Mutating a minibinder against a tail protein

The binder covered a mostly helical, largely nonpolar surface of its target, a tail protein, with a few polar and acidic side chains at the margins.

Target sequence, possibly one domain of the protein: MSNETDNVITLETPIKRGEQLINSVTLMKPNAGTLRGLSLASVANADVDALIKVLPRITSPSLTEQEVGALDLVDMVALAGKVVGFLSPASAQ

Starting minibinder, 85 residues: EEEEEEEEAAAAAEGGGGGEVREIRFQAKFLVKMFPKDIKKARRAVRRVARKMSPKEARIFRRIASRLIRRLERKLAEEEEEEEQ

The binder's second helix lay across the target's Ala46, Val77, Ala80 and Val84, while its third helix met Leu73, Val74 and the acidic Glu12 and Asp72. All structures and outcomes described here came from computation, and none was measured by experiment. Each variant was made from, and compared with, the best design so far, called the working design. Mutations always refer to the binder.

1. The first variant changed lysine 33 to histidine and lysine 52 to arginine. Lys33 had touched the target's Ala46 and hydrogen-bonded to the backbone of Asn45; Lys52 had paired with Glu12 and rested on Val74. Predicted binding deteriorated relative to the starting design. His33 found no stable contact, Arg52 kept the salt bridge but left Val74, and the binder's Glu23 slipped off Val84. The shorter histidine probably could not reach the same backbone, although either mutation may have contributed.

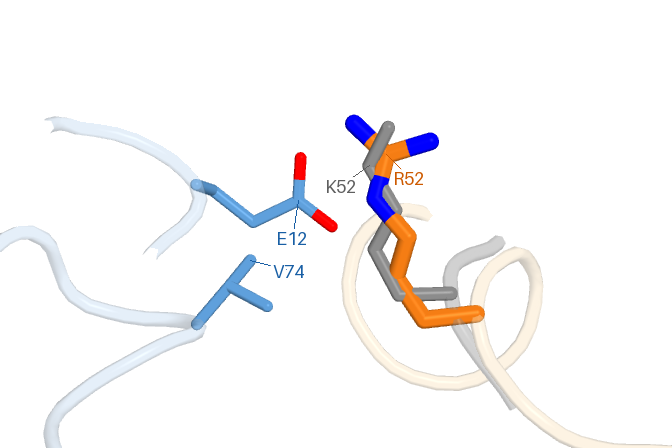
Lysine 52 to arginine beside Glu12 and Val74, with the old side chain gray, the new one orange and target residues blue. The close-ups each come from a single predicted structure, whose polar contacts are dashed; a bond that most other predictions lack is treated as absent in the text.

2. Glutamate 23, which lay against the target's Val84, was changed to arginine, and lysine 52, the partner of Glu12, to leucine. The pair was likely neutral for binding in the prediction, and the starting design was kept. Arg23 covered Gly81 as well as Val84, while Leu52 touched Glu12 and Val74 without a salt bridge. The binder's Phe26 and Met34 also reached the target's Leu51 and Val48, respectively. Added packing may have offset the lost charge pair.

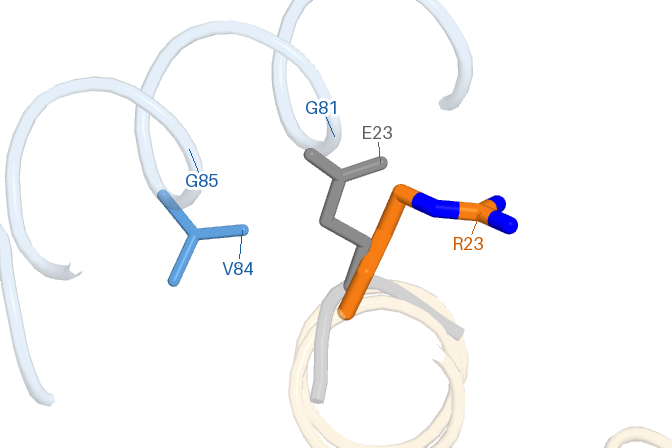
Glutamate 23 to arginine near the target's Gly81, Val84 and Gly85.

3. The next variant changed glutamate 23 to tryptophan, phenylalanine 26 to alanine, glutamine 27 to glutamate and leucine 31 to tyrosine. On the target, Glu23 had touched Val84, and Phe26 had covered Ala44, Ala46, Ala80 and Val84. Gln27 and Leu31 both met Val77, with Gln27 hydrogen-bonding to its backbone. Should the binder carry these mutations, its affinity was expected to fall steeply. No reliable binding mode emerged. Removing the phenyl ring and glutamine's hydrogen-bond donor were plausible causes, but neither was tested alone.

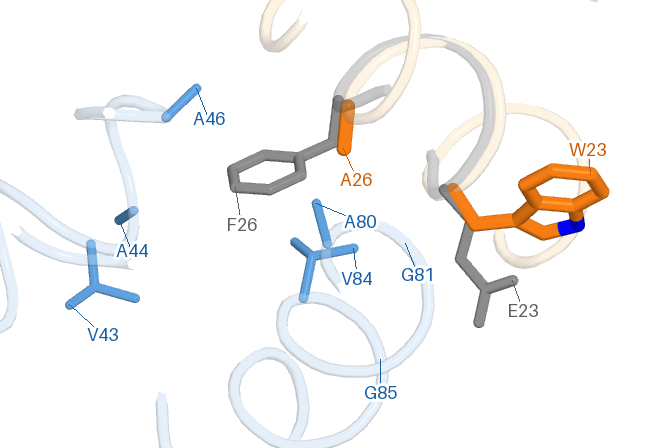
Phenylalanine 26 to alanine and glutamate 23 to tryptophan, overlaid on the earlier pose near the target's Ala44, Ala46, Ala80 and Val84.

4. Glutamate 23 was changed to tyrosine, phenylalanine 35 to leucine, alanine 45 to histidine and arginine 48 to tyrosine. Glu23 had met the target's Val84, Phe35 and Ala45 its Leu73, and Arg48 its Asp72 and Val74. When these mutations were put into the binder, predicted affinity dropped sharply. The complex could not be modelled with confidence, leaving no contacts to explain the result.

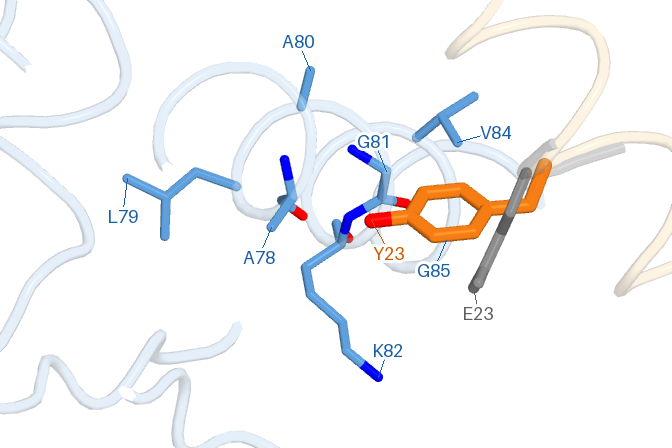
Glutamate 23 to tyrosine, overlaid on the earlier pose near the target's Gly81, Lys82 and Val84.

5. Arginine 22 was changed to glutamate and glutamine 27 to threonine. Arg22 had only grazed the target's Ser88, whereas Gln27 had packed against Val77 and Gly81 and bonded to the Val77 backbone. Computed binding deteriorated greatly versus the working design. Glu22 still just brushed Ser88, and Thr27 scarcely reached either of glutamine's partners. The binder shifted, gaining a salt bridge from its Glu23 to the target's Lys82 but losing the backbone bond made by Lys33. Threonine was probably too short to replace glutamine, though the charge reversal may also have mattered.

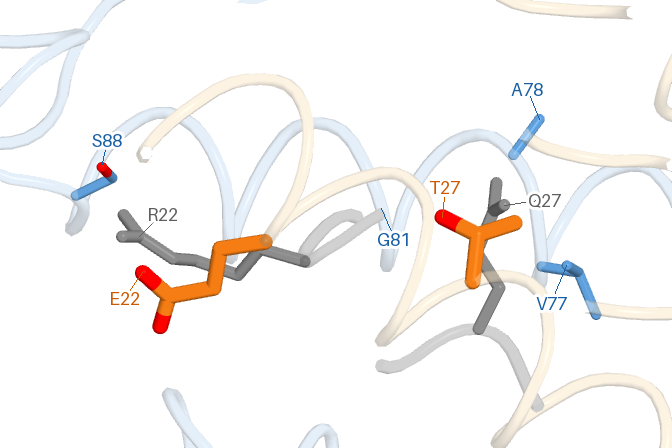
Glutamine 27 to threonine and arginine 22 to glutamate, with the target's Val77, Gly81 and Ser88.

6. This variant changed glutamine 27 to methionine, phenylalanine 35 to valine, arginine 48 to glutamate and valine 49 to proline. The original residues had covered the target's Leu73, Val74 and Val77, with Gln27 supplying a backbone hydrogen bond and Arg48 a salt bridge to Asp72. The combination was predicted to be highly detrimental to binding. No dependable pose was found. Glutamate would be expected to repel Asp72, proline to disrupt the third helix, and methionine to forfeit the hydrogen bond.

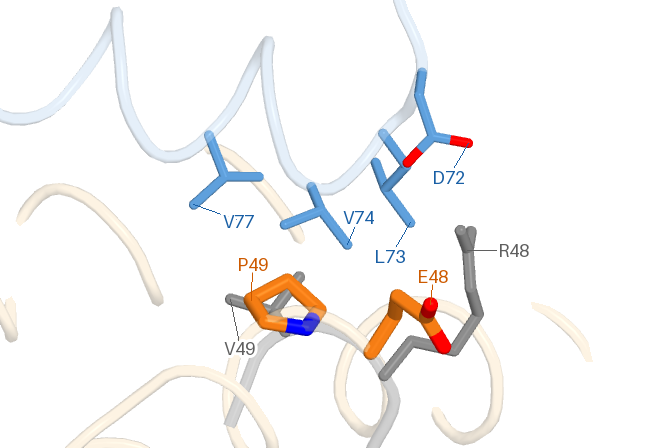
Arginine 48 to glutamate and valine 49 to proline, overlaid on the earlier pose near the target's Asp72, Leu73, Val74 and Val77.

7. Glutamine 27 was changed to phenylalanine, phenylalanine 30 to arginine, lysine 33 to methionine and arginine 48 to glutamine. Phe30 had occupied a nonpolar patch formed by the target's Ala46, Val48, Leu51, Met76, Val77 and Ala80; the others had made polar links to Val77, Asn45 and Asp72. With these mutations, affinity was expected to fall a long way. The binder had no convincing placement, perhaps because a charge entered the nonpolar patch just as the surrounding polar links were disturbed.

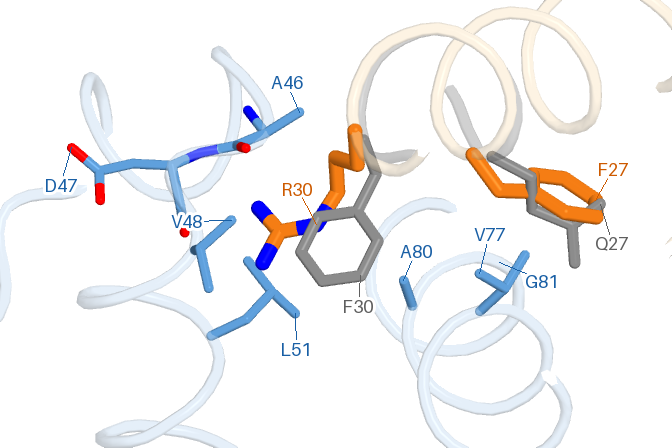
Phenylalanine 30 to arginine and glutamine 27 to phenylalanine, overlaid on the earlier pose near the target's Val48, Leu51, Val77 and Ala80.

8. Glutamate 23, beside the target's Val84, was changed to isoleucine, and arginine 48, which paired with Asp72 and touched Val74, to tyrosine. Once these were introduced, predicted affinity rose, and this variant became the working design. Ile23 packed against Gly81 and Val84. Tyr48 hydrogen-bonded to Asp72 and lay against Leu73 and Val74. The binder's Met34 gained the target's Val48 and its Val49 gained Leu73, while Phe30 left Val77. Tyrosine seemed suited to a site where an acid adjoined nonpolar side chains, although the credit could not be divided. Its presence in variant 4 suggested that the accompanying mutations were responsible there.

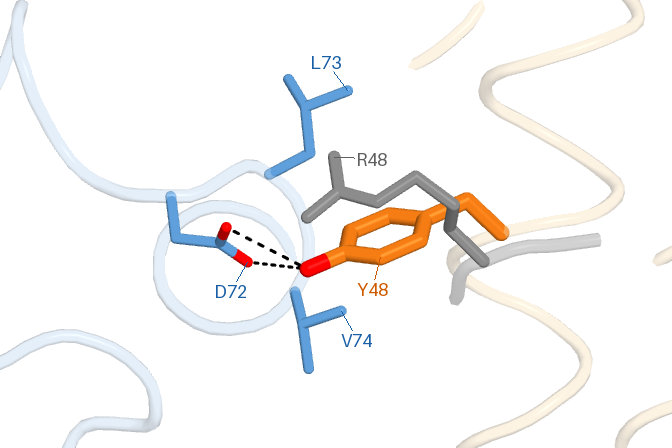
Arginine 48 to tyrosine against the target's Asp72, Leu73 and Val74.

9. Isoleucine 23, on the target's Gly81 and Val84, was changed to arginine, and isoleucine 64, in the fourth helix and without lasting target contact, to alanine. Modelled binding held steady, and the working design was retained. Arg23 covered the same residues, and Ala64 stayed out of the interface. The hydrocarbon stem of arginine could apparently stand in for isoleucine.

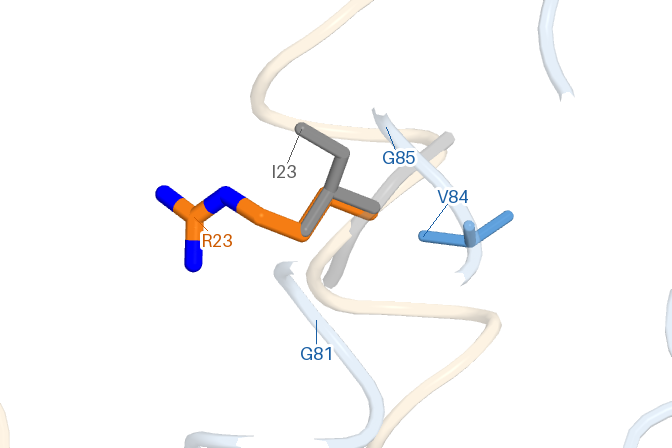
Isoleucine 23 to arginine near the target's Gly81, Val84 and Gly85.

10. Isoleucine 23 was again changed to arginine, now with lysine 29 to arginine, phenylalanine 30 to valine and lysine 33 to asparagine. Ile23 had touched the target's Gly81 and Val84, both lysines had hydrogen-bonded to Asn45, and Phe30 had filled the patch around Leu51. The set was predicted to benefit binding, and all of it was carried into the new working design. Arg23 kept isoleucine's contacts, Arg29 bonded to the target's Asn45 backbone, and Asn33 to the Ala46 backbone. Val30 retained Ala46, Leu51 and Ala80 but relinquished Val48 and Met76. Since Arg23 had appeared neutral in variant 9, the gain probably arose among the other mutations, perhaps through better-placed backbone bonds.

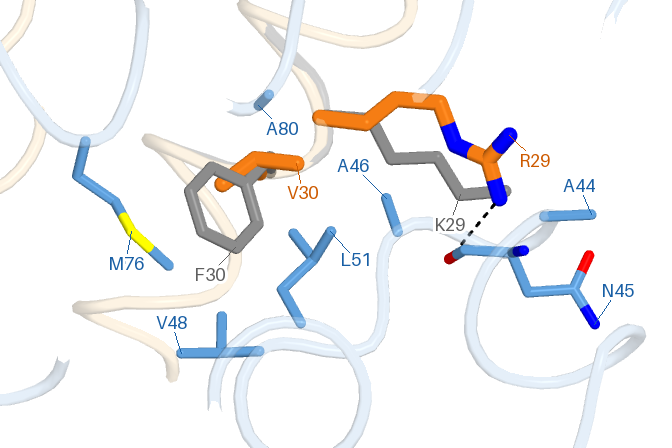
Phenylalanine 30 to valine and lysine 29 to arginine, with the target's Asn45, Ala46, Leu51 and Ala80.

11. Glutamate 5, in the first helix and clear of the target, was changed to isoleucine, and arginine 23, on the target's Gly81 and Val84, back to glutamate. A binder carrying both was expected to lose affinity. Ile5 made no steady contact and Glu23 touched the same residues as arginine, so the contacts did not explain the decline. An acid might be less welcome at position 23, consistent with variant 8 and, if opposing effects cancelled, with variant 2.

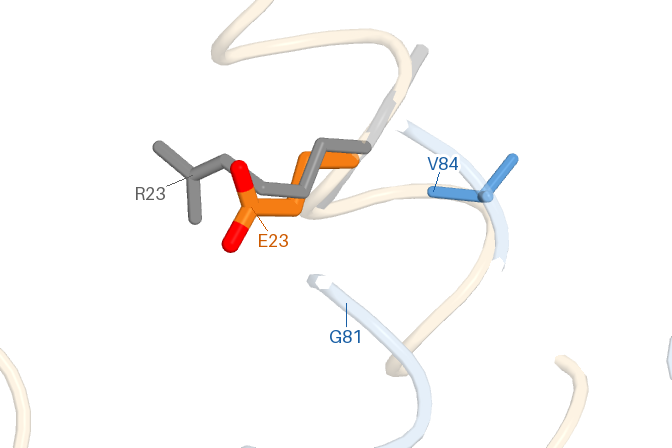
Arginine 23 to glutamate beside the target's Gly81 and Val84.

12. Arginine 29, bonded to the target's Asn45 backbone, was changed to phenylalanine, and methionine 34, on the target's Val48 and Met76, to leucine. With these in place, computed affinity fell. Phe29 packed against Asn45, Ala46 and Val84 but could not make the hydrogen bond. Leu34 lost Met76, and the binder's Phe26 lost the target's Val43. The ring's extra packing apparently did not repay these losses.

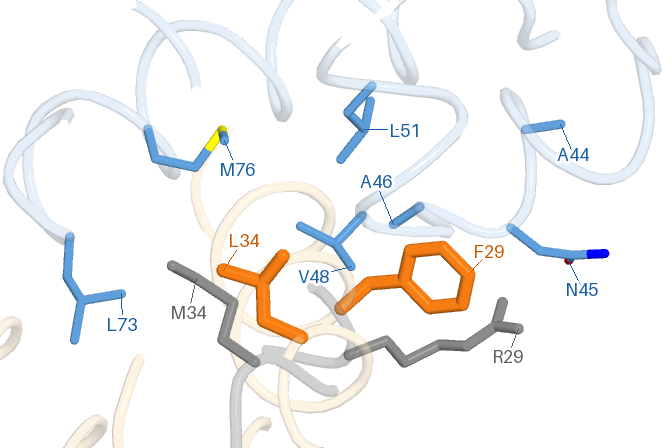
Arginine 29 to phenylalanine and methionine 34 to leucine, with the target's Asn45, Ala46, Val48 and Met76.

13. Valine 49 was changed to threonine and lysine 52 to asparagine. Val49 had nestled among the target's Leu73, Val74 and Val77, and Lys52 had paired with Glu12 and touched Val74. Predicted binding deteriorated severely. No trustworthy complex was obtained. Threonine resembles valine in shape but would bring a hydroxyl into a nonpolar site, while asparagine offered neither lysine's charge nor the nonpolar surface of the leucine tolerated in variant 2.

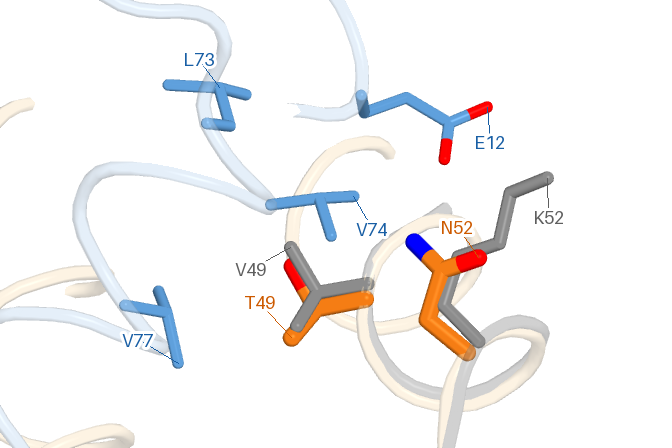
Valine 49 to threonine and lysine 52 to asparagine, overlaid on the earlier pose near the target's Glu12, Leu73, Val74 and Val77.

14. Phenylalanine 26 and valine 30 were each changed to methionine, glutamine 27 to leucine and valine 49 to tyrosine. Phe26 and Val30 had shared the target's Ala46, Leu51 and Ala80, while Gln27 and Val49 had met at Val77. These mutations were predicted to be very harmful to binding. The binder adopted another pose, with Met26 just grazing the target's Glu12 and Val74, Leu27 and Met30 on Val77, and Tyr49 bonded to the Ala46 backbone. Nonpolar character alone seemed insufficient to hold the original arrangement once the shapes changed and glutamine's bond was gone.

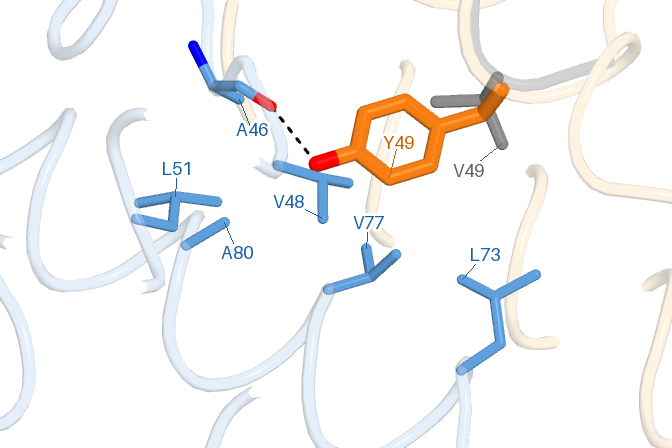
Valine 49 to tyrosine, with the old binder overlaid on the new pose near the target's Ala46, Val48, Leu73 and Val77.

15. Arginine 29 was changed to serine, phenylalanine 35 to methionine, alanine 45 to serine and lysine 52 to isoleucine. Arg29 had bonded to the target's Asn45 and Lys52 to Glu12; Phe35 had rested on Leu73, which Ala45 only brushed. Should the binder carry this set, its affinity was expected to fall. Met35 and Ser45 behaved like their predecessors, but Ser29 hardly reached the target's Ala46, Ile52 kept only Val74, and the binder's Leu31 left Val77. The lost polar links were the likeliest cause.

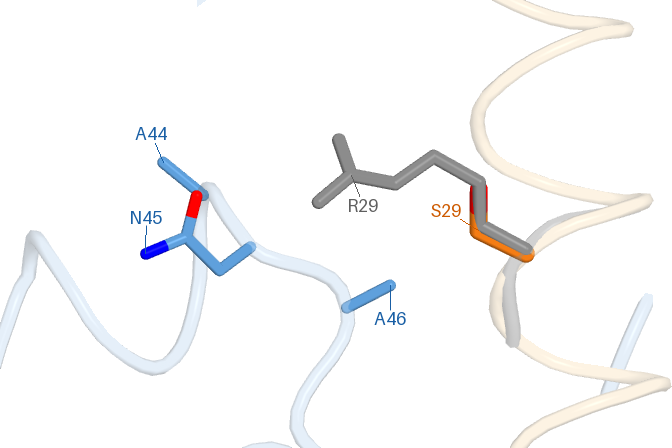
Arginine 29 to serine near the target's Ala44, Asn45 and Ala46.

16. Valine 30, on the target's Ala46, Leu51 and Ala80, was changed to alanine, and leucine 31, on Leu73 and Val77, to tyrosine. When both were introduced, modelled affinity fell sharply. The binder settled differently, with Ala30 on the target's Val84 and Tyr31 on Val77 and Gly81. Alanine may have underfilled its patch, or tyrosine may have been too bulky for leucine's place.

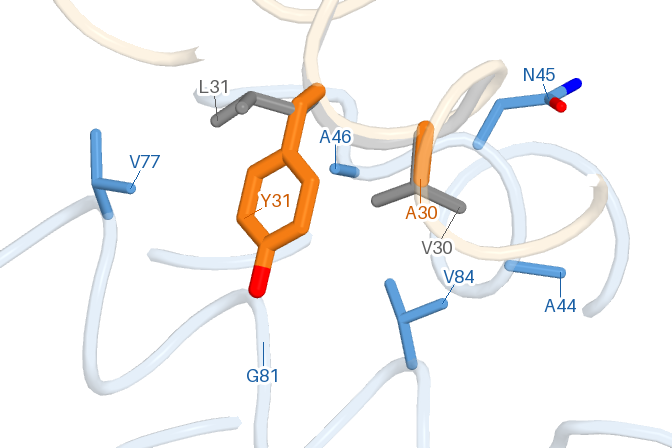
Valine 30 to alanine and leucine 31 to tyrosine, with the old binder overlaid on the new pose near the target's Ala46, Val77, Gly81 and Val84.

The best design overall was variant 10, which had a confidently modelled interface and was predicted to bind far better than the starting design. It differed from the start at Arg23, Arg29, Val30, Asn33 and Tyr48.

Final sequence: EEEEEEEEAAAAAEGGGGGEVRRIRFQARVLVNMFPKDIKKARRAVRYVARKMSPKEARIFRRIASRLIRRLERKLAEEEEEEEQ

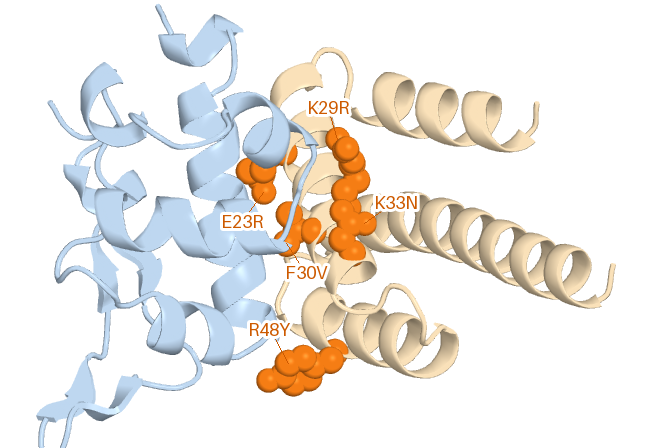
The final complex, with the target pale blue, the binder pale orange and the side chains that differ from the start as orange spheres.

The predictions favored a closely fitted nonpolar center: the binder's Phe26 and Val30 over the target's Ala46, Leu51 and Ala80, Met34 against Val48 and Met76, and Leu31, Phe35 and Val49 around Leu73. Around it they favored hydrogen-bond donors able to reach the target's backbone, with Gln27 directed at Val77, Arg29 at Asn45 and Asn33 at Ala46. At the acidic margin, tyrosine suited binder position 48 and lysine position 52, although leucine was tolerated at 52 in one pairing. Position 23 accepted arginine or isoleucine. Because mutations came in groups, the warnings remained inferences: the predictions disfavored losing the donors at 27 and 29, removing the ring at 26, placing arginine or alanine at 30, enlarging 31 to tyrosine, setting an acid opposite the target's Asp72, and introducing a polar, bulky or helix-breaking residue at 49.